The target was the protein GrpE from Micrococcales, possibly a single domain of it.

Target sequence: MTEELDAAKAEAAEHKDALARLQAEYVNYRNRITRDRAGDRDATVASVIERLLPVLDDLDLARKHGDLEDGPLALIAQKLEGAFGDLDVERVGEVGEVFDIAKHEAIAQLPNPEATEETVADVVQIGYRIGERLLRAAKVAVQVPSA

Starting minibinder sequence: SAPEDAKRLGDAIDALFAVLAEGKKNGETKAEVRRKIEKVLEDANDDNPDVQEIVAILLDIFLTMLNVLWQ

Here is the predicted structure of the unmutated complex.
Amino acid sequence: MTEELDAAKAEAAEHKDALARLQAEYVNYRNRITRDRAGDRDATVASVIERLLPVLDDLDLARKHGDLEDGPLALIAQKLEGAFGDLDVERVGEVGEVFDIAKHEAIAQLPNPEATEETVADVVQIGYRIGERLLRAAKVAVQVPSA
Amino acid sequence: SAPEDAKRLGDAIDALFAVLAEGKKNGETKAEVRRKIEKVLEDANDDNPDVQEIVAILLDIFLTMLNVLWQ
């Protein structure tokens, strides 16, 4: 009687441990699949956005020259910006930022004896990212310490 | 697969720009060009929710371009 009860308890404990391990493995498997599918979606979005970037670059150039106002081109720009927001695409590159090789491509260096670190002086071409995936680095002119 | 989806959607975007350019060059009506835009995107669409989301966004973008360009 006591020996049979102890054997049944030991078997139940073994099954409980096996179930816990299988549950943990299933959770790890599900988390991996979810992460892999999110990366696949972002890669597909990246490919699509890359084909739209030339239009955005032309609109940004028109804005910089004061040619983009409340009119037909502004409507297209608003639509594209909204679409990028819906797809979680963010602009990269802002004047005054500290230069960061993970975000910026320096295409010009402007010596500045008053500079204490490398900073973005001008954004020549805006960059974009989806979350941590960089679609395109910003092309920038950088102020560099000269003294 | 994500590489096949990316290629198919990329090809669709190239075709959509061609549809707009050719429609303008050939004097096609807004209705004719809209039908071609819708067809290109219908052919690129599938059962993948990620593709469906992108196709809906592309449709909205290109119909807006059509409305602006065919005033």

All structures and binding effects described here were inferred by computation, and none was observed experimentally.

## Candidate 1: D14F, E53S and I61S

The variant combining D14F, E53S and I61S was predicted to bind far less strongly than the starting design. Binder residues D14, on helix 1, and E53, on helix 3, had formed salt bridges with the target's R51 and R41, while I61 had rested against its L80 and A83. The variant could not be placed reliably on the target. Removing charge pairs and hydrophobic surface together was a plausible cause, although no single mutation could be blamed. The starting design was retained.

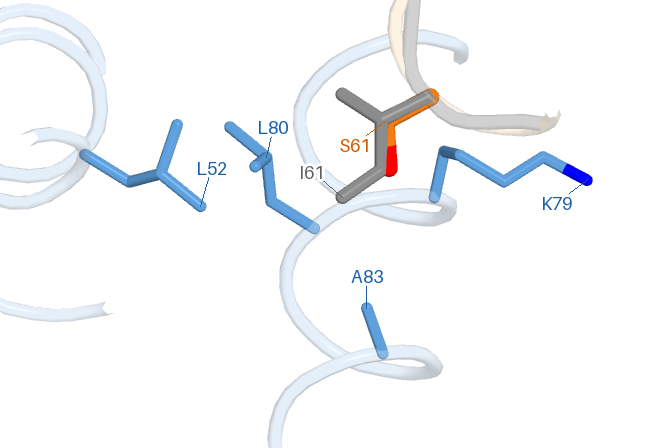
I61S, overlaid on the earlier design's pose near target residues L52, K79, L80 and A83, with the old side chain in gray, the new one in orange and the target's residues in blue, as in the other close-ups. Throughout, dashed lines are the polar contacts of just the one model drawn; the description keeps to bonds found in a majority of the models.

## Candidate 2: D50Y

For D50Y, the computed verdict on binding was unfavorable. Aspartate and tyrosine both lay against the target's R41 from this helix 3 position, so the contacts alone did not explain the decline. A negative charge may have suited the neighboring arginine better than a neutral ring, and D50 was kept.

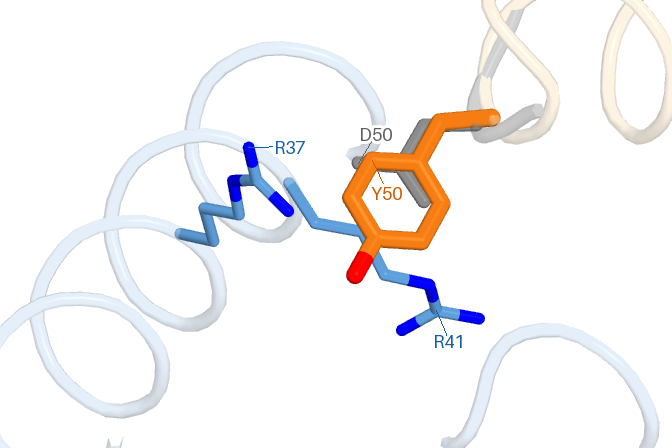
D50Y with target residues R37 and R41.

## Candidate 3: D43E

The D43E variant had a predicted binding strength on par with that of the starting design. Neither side chain at this helix 2 position made lasting contact with the target, and the mutation preserved the charge, so there was probably little for it to alter. It was not adopted.

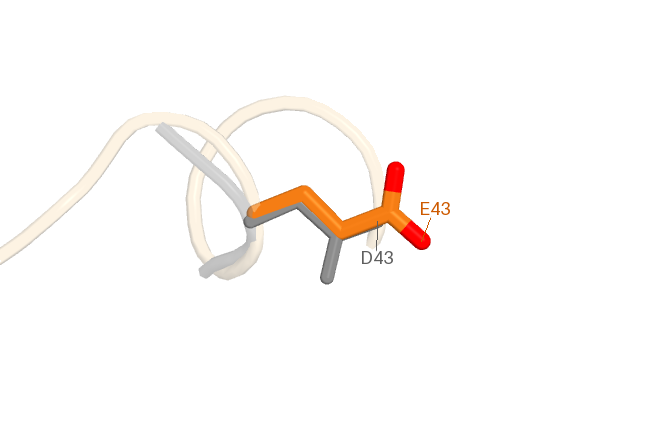
D43E, with no target residue close enough to be drawn.

## Candidate 4: V68I

V68I weakened predicted binding. Near the end of helix 3, the binder's valine had touched the target's P72 and I76, and isoleucine reached L75 as well. The added contact brought no benefit, which suggested that this patch had little room for extra bulk. The mutation was discarded.

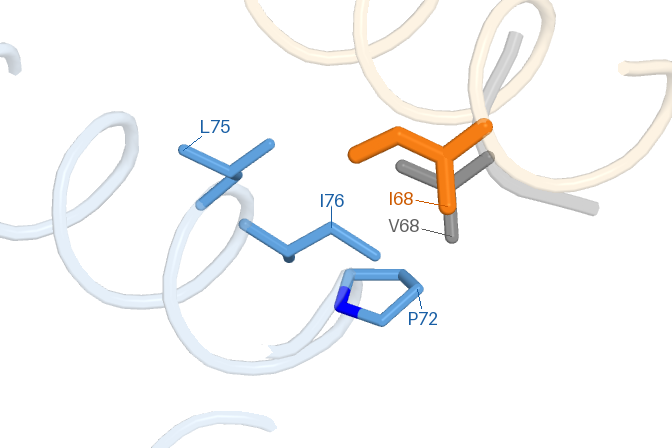
V68I with target residues P72, L75 and I76.

## Candidate 5: L9F, G10S and I54S

Were the binder to take on L9F, G10S and I54S, the expected result would be a large loss of binding. On helix 1, L9 had touched the target's V48, and the backbone of G10 had formed a hydrogen bond with its R51. On helix 3, I54 had covered the target's T44, V45 and V48. No dependable binding arrangement emerged for the variant. Serine may have covered that largely nonpolar patch poorly, or the larger helix 1 residues may have crowded it. All three mutations were dropped.

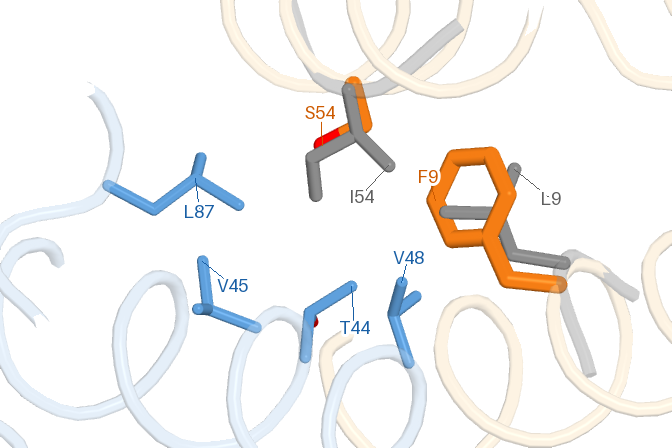
I54S and L9F, overlaid on the earlier design's pose, with target residues T44, V45, V48 and L87.

## Candidate 6: F17I

With F17I, modelled binding became much worse. The phenylalanine on helix 1 had lain against the target's L52 and V55, whereas isoleucine made no persistent contact. Hydrophobicity alone was apparently insufficient, as the shorter, branched side chain seemed to lack the reach of the ring. F17 was retained.

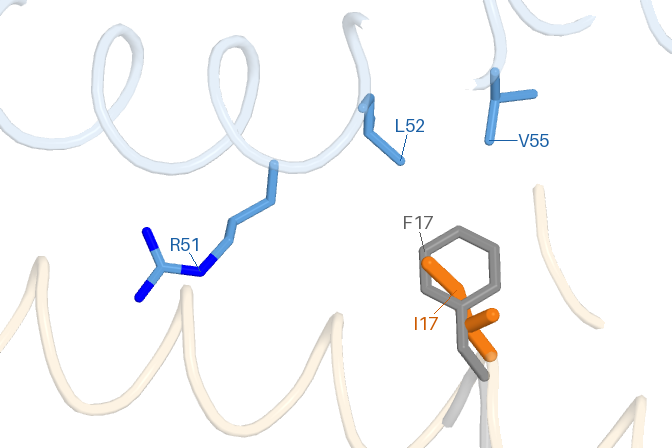
F17I with target residues R51, L52 and V55.

## Candidate 7: I13V, I54V and V68A

The variant carrying I13V, I54V and V68A was predicted to bind more strongly than the starting design. Each mutation shortened a hydrophobic side chain. V13 still met the target's V48 and R51, and A68 still met P72 and I76, while V54 kept V48 but gave up T44 and V45. Elsewhere, the binder's L9, D14 and E53 gained packing against the target's T44, R51 and L87, respectively.

The smaller residues may have let the helices settle more closely, although their separate contributions were unresolved. All three were carried forward in what became the best design so far.

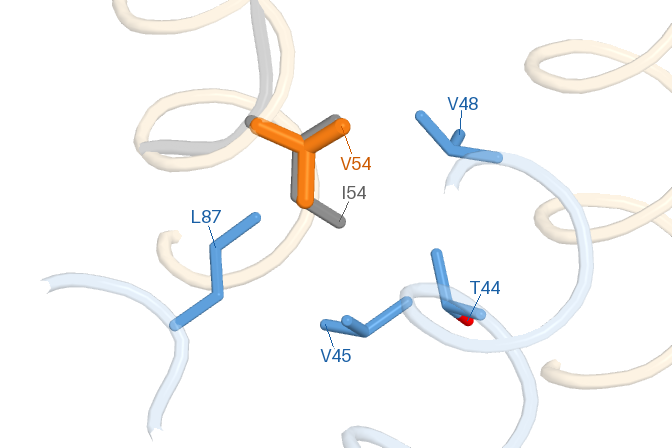
I54V with target residues T44, V45, V48 and L87.

## Candidate 8: L9F

For L9F on its own, the predicted effect on binding was strongly unfavorable. The binder's leucine had been resting on the target's T44, and with phenylalanine the complex could not be modelled with confidence. The rigid ring was probably too bulky here, which may also have contributed to the outcome of candidate 5. L9 was kept.

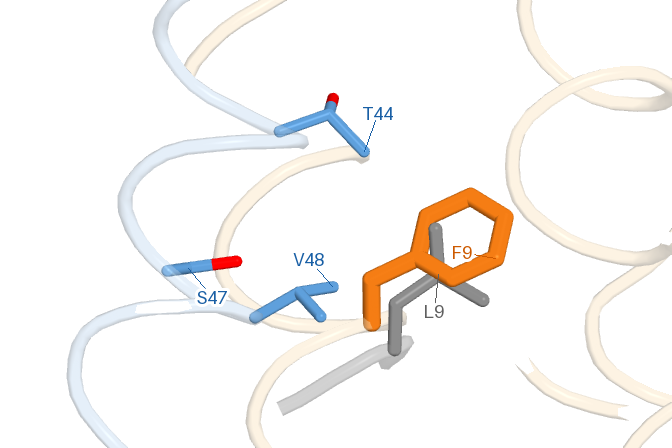
L9F with target residues T44, S47 and V48.

## Candidate 9: V13T

The computed binding of the V13T variant was stronger than that of the best design so far. Valine on helix 1 had contacted the target's V48 and R51, while threonine retained only R51. Threonine has nearly the shape of valine, with a hydroxyl in place of one methyl, and this polarity may have suited the arginine's surroundings. No new hydrogen bond appeared, however, so the contacts left the gain unexplained. T13 was carried forward.

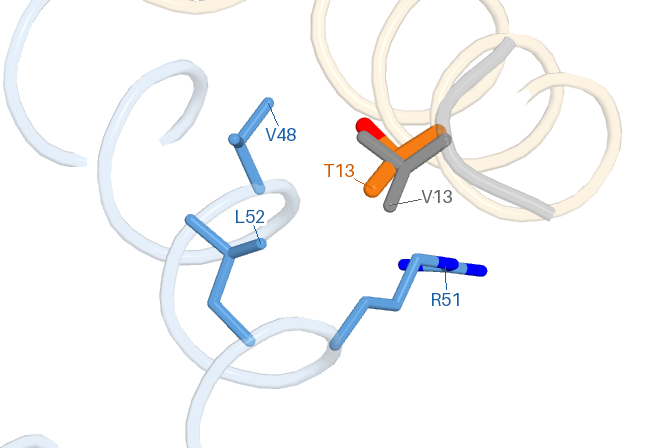
V13T with target residues V48, R51 and L52.

## Candidate 10: P49A

P49A had no appreciable effect on predicted binding. Neither residue engaged the target consistently from this position at the start of helix 3. Proline is readily accommodated in the first turn of a helix, so replacing it probably offered little structural advantage. The binder kept P49.

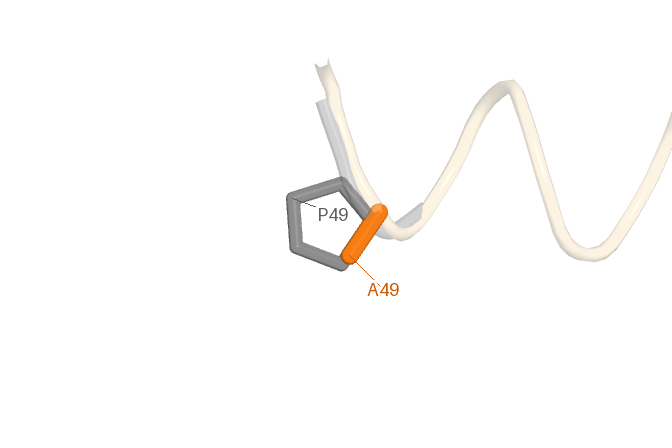
P49A, with no target residue near enough to be shown.

## Candidate 11: A6L, D60F and M65E

Introducing A6L, D60F and M65E led to a large predicted loss of binding. The backbone of the binder's A6, on helix 1, had been hydrogen-bonded to the target's S47. On helix 3, D60 had formed a salt bridge with the target's K79, and M65 had touched its I76. The variant's position on the target was uncertain. Crowding near S47, loss of the charge pair and a carboxylate beside I76 were all possible causes, and the set was rejected.

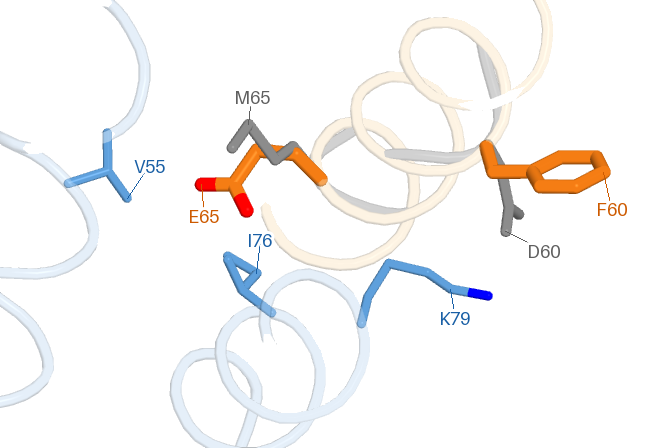
D60F and M65E, overlaid on the earlier design's pose, with target residues V55, I76 and K79.

## Candidate 12: G10I, D14S and I57S

When it came to G10I, D14S and I57S, modelled binding deteriorated sharply. The binder's G10 and D14 had both held the target's R51, through a backbone hydrogen bond and a salt bridge, while I57 on helix 3 had covered its A83 and L87. No credible complex was obtained. Added bulk and lost charge at R51 may have compounded the loss of hydrophobic cover, and none of these mutations was kept.

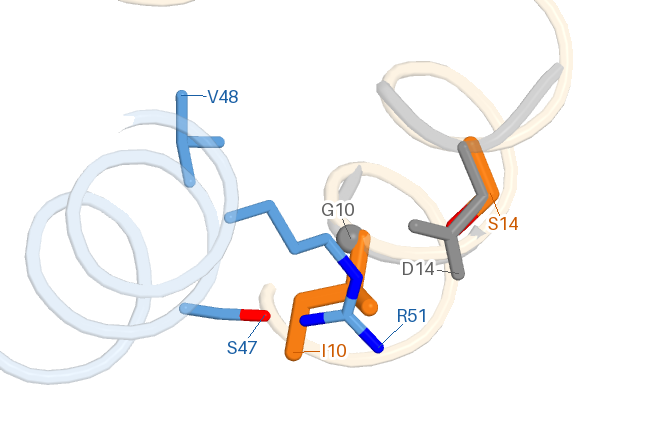
G10I and D14S, overlaid on the earlier design's pose, with target residues S47, V48 and R51.

## Candidate 13: D5N, A6V and D14F

The variant with D5N, A6V and D14F was expected to bind far less strongly than the best design so far. On helix 1, D5 had only grazed the target's T44, whereas A6 had bonded to S47 through its backbone and D14 had paired with R51. The variant found no well-defined placement and was set aside. As in candidates 1 and 12, the charge of D14 was removed, making it a recurring suspect, but always alongside other changes.

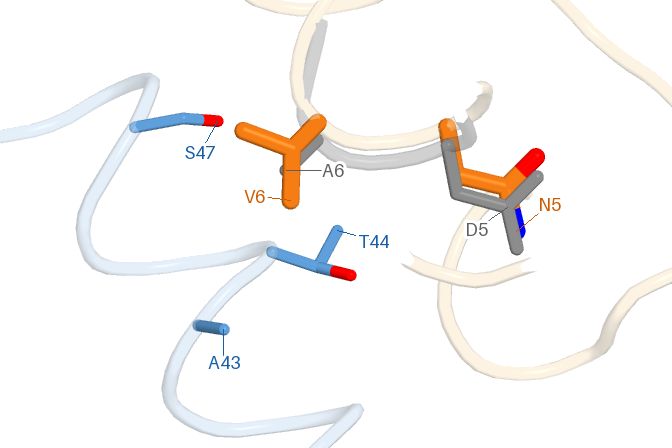
A6V and D5N with target residues A43, T44 and S47.

## Candidate 14: A2R

For A2R, the computed verdict on binding was neutral. Alanine at the start of helix 1 had rested against the target's D40, which arginine merely brushed. No salt bridge formed despite the opposite charges, perhaps because a long side chain so near the terminus could turn toward solvent. A2 remained in place.

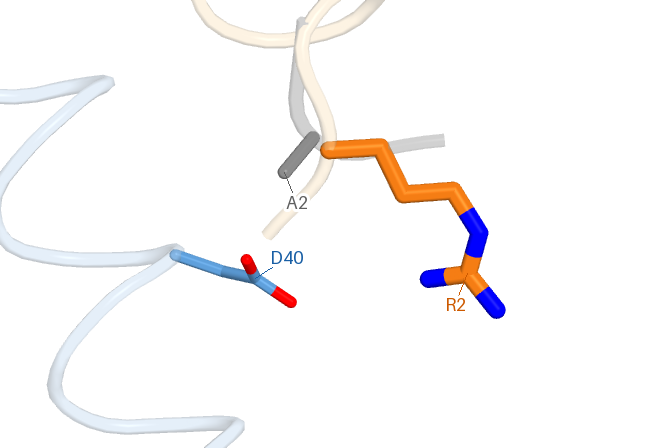
A2R with target residue D40.

## Candidate 15: T13E, L58Q and A68Y

Predicted binding for the T13E, L58Q and A68Y variant was far weaker than that of the best design so far. The binder's T13 had lain against the target's R51, L58 on helix 3 against V48, and A68 against P72 and I76. The modelling gave no trustworthy arrangement for the variant, which was discarded. Tyrosine may have exceeded the limited space suggested by V68I, although the longer, charged E13 or the polar Q58 could equally have been responsible.

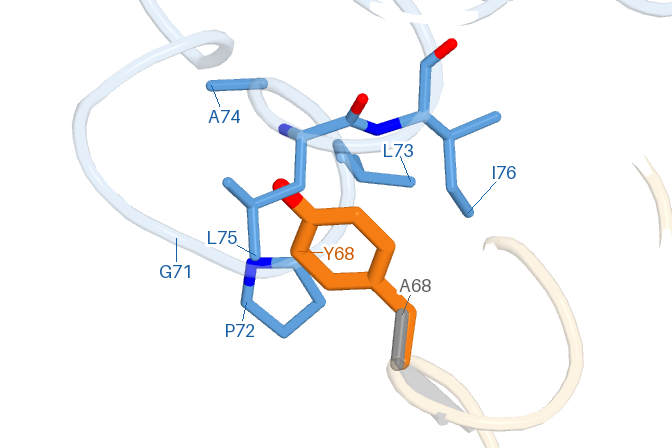
A68Y, overlaid on the earlier design's pose, with target residues G71, P72, L73, A74, L75 and I76.

## Candidate 16: V54A, I57V and D60E

Together, V54A, I57V and D60E, all on helix 3, greatly weakened predicted binding. Where V54 had packed against the target's V48, alanine only skimmed V45 and V48. V57 kept the target's L87 but lost A83, while E60 preserved the salt bridge with K79. New contacts from the binder's A6 and D50 to the target's T44, and from L9 to V48, did not compensate. Further shortening had probably left the hydrophobic surface underfilled, though no mutation was isolated. None was adopted.

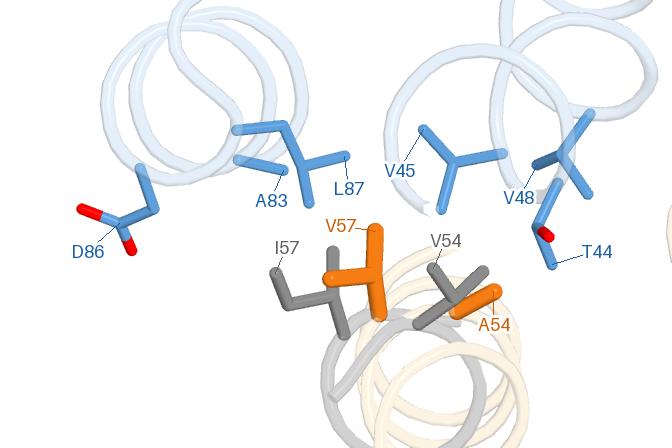
I57V and V54A with target residues T44, V45, V48, A83, D86 and L87.

## Candidate 17: A2L, D14R and L58M

Were A2L, D14R and L58M introduced together, a severe loss of binding would be expected. The original binder residues had contacted the target's D40, R51 and V48, respectively, and the variant could not be positioned with any certainty. D14R replaced the salt-bridge partner of R51 with a like charge, so repulsion was a plausible, unproven explanation. The mutations were not retained.

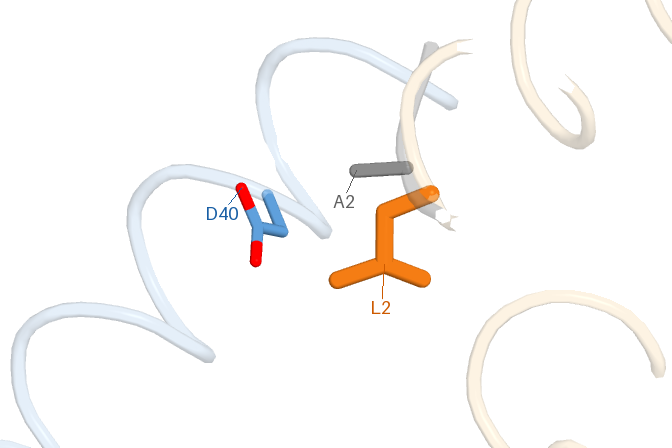
A2L with target residue D40.

## Candidate 18: G10Y

With G10Y, computed binding fell steeply. Tyrosine lay against the target's S47 and R51, but the backbone hydrogen bond that glycine had made with R51 disappeared. The binder's F17 gained contact with R51, while L9 lost its packing on T44 and D14 its packing on R51. The ring seemed to obstruct the close approach of helix 1, consistent with the outcomes of the combinations containing G10S and G10I. Glycine was kept.

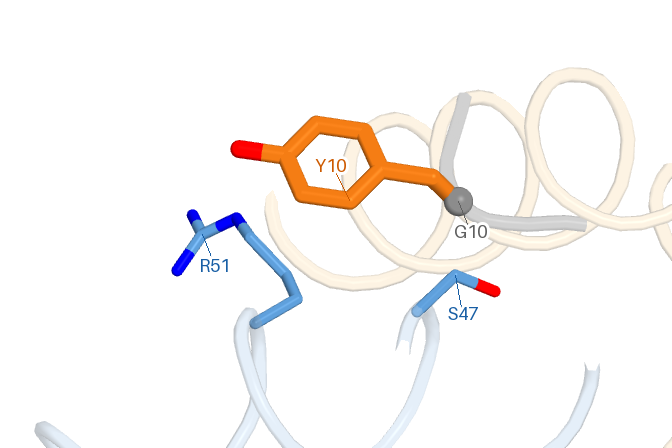
G10Y with target residues S47 and R51.

## Candidate 19: T64Q

The T64Q variant was predicted to bind much less strongly than the best design so far. Threonine on helix 3 had touched the target's K79, and glutamine extended to L75 and I76 as well. Pressing a polar amide against these hydrophobic residues may have been costly, although the contacts did not account for the size of the decline. T64 was retained.

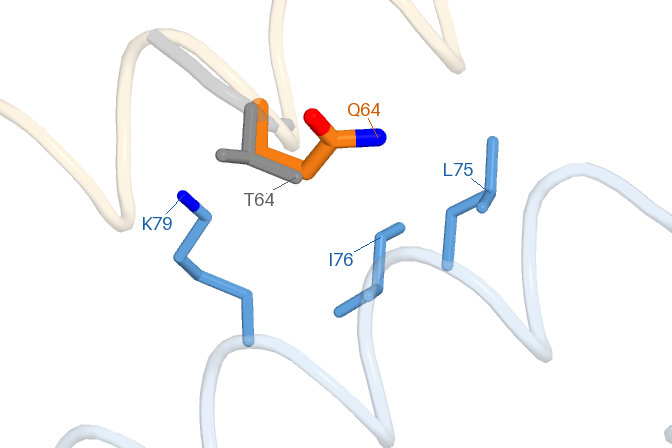
T64Q with target residues L75, I76 and K79.

## The final design and the target's preferences

The best design overall was candidate 9, which differed from the start by I13T, I54V and V68A. It had a confidently modelled interface and far better predicted binding than the starting design.

Final sequence: SAPEDAKRLGDATDALFAVLAEGKKNGETKAEVRRKIEKVLEDANDDNPDVQEVVAILLDIFLTMLNALWQ

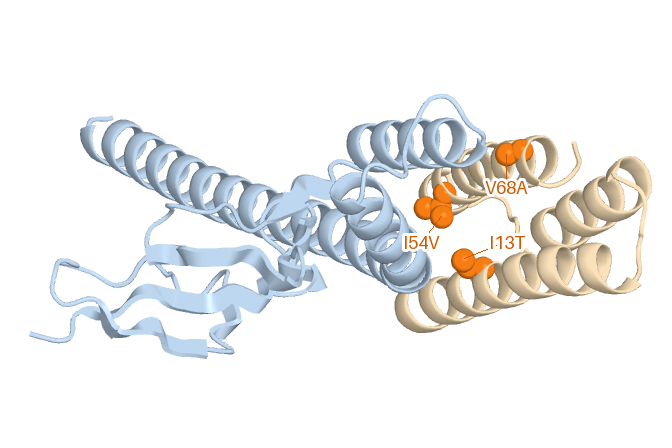
The whole final complex, with the target in pale blue, the binder in pale orange and the side chains that differ from the start as orange spheres.

The predictions favored a close fit of binder helices 1 and 3 against the target's helices. On helix 1, this meant glycine at position 10 and threonine at 13 beside the target's R51, leucine at 9 against T44, and the ring of F17 reaching L52 and V55. Helix 3 supplied the remaining hydrophobic cover, with V54 and L58 on the target's V48, I57 on A83 and L87, I61 on L80 and A83, F62 on L52, M65 on I76, and the small A68 on P72 and I76.

Acidic binder residues complemented the target's basic ones, with D14 paired to R51, E53 to R41 and D60 to K79, and D50 also beside R41. The evidence for the salt bridges and most of the helix 3 packing came from the modelled contacts and combined mutations, so their individual importance remained uncertain. The mutations tested singly at binder positions 2, 43 and 49 made little difference.

The predictions argued against aromatic rings at binder positions 9, 10 and 50, longer side chains at 64 and 68, and a shorter one at 17. They also disfavored combinations that removed the charge pairs, put polar residues in place of the hydrophobic ones on helix 3, or shortened V54 and I57 together.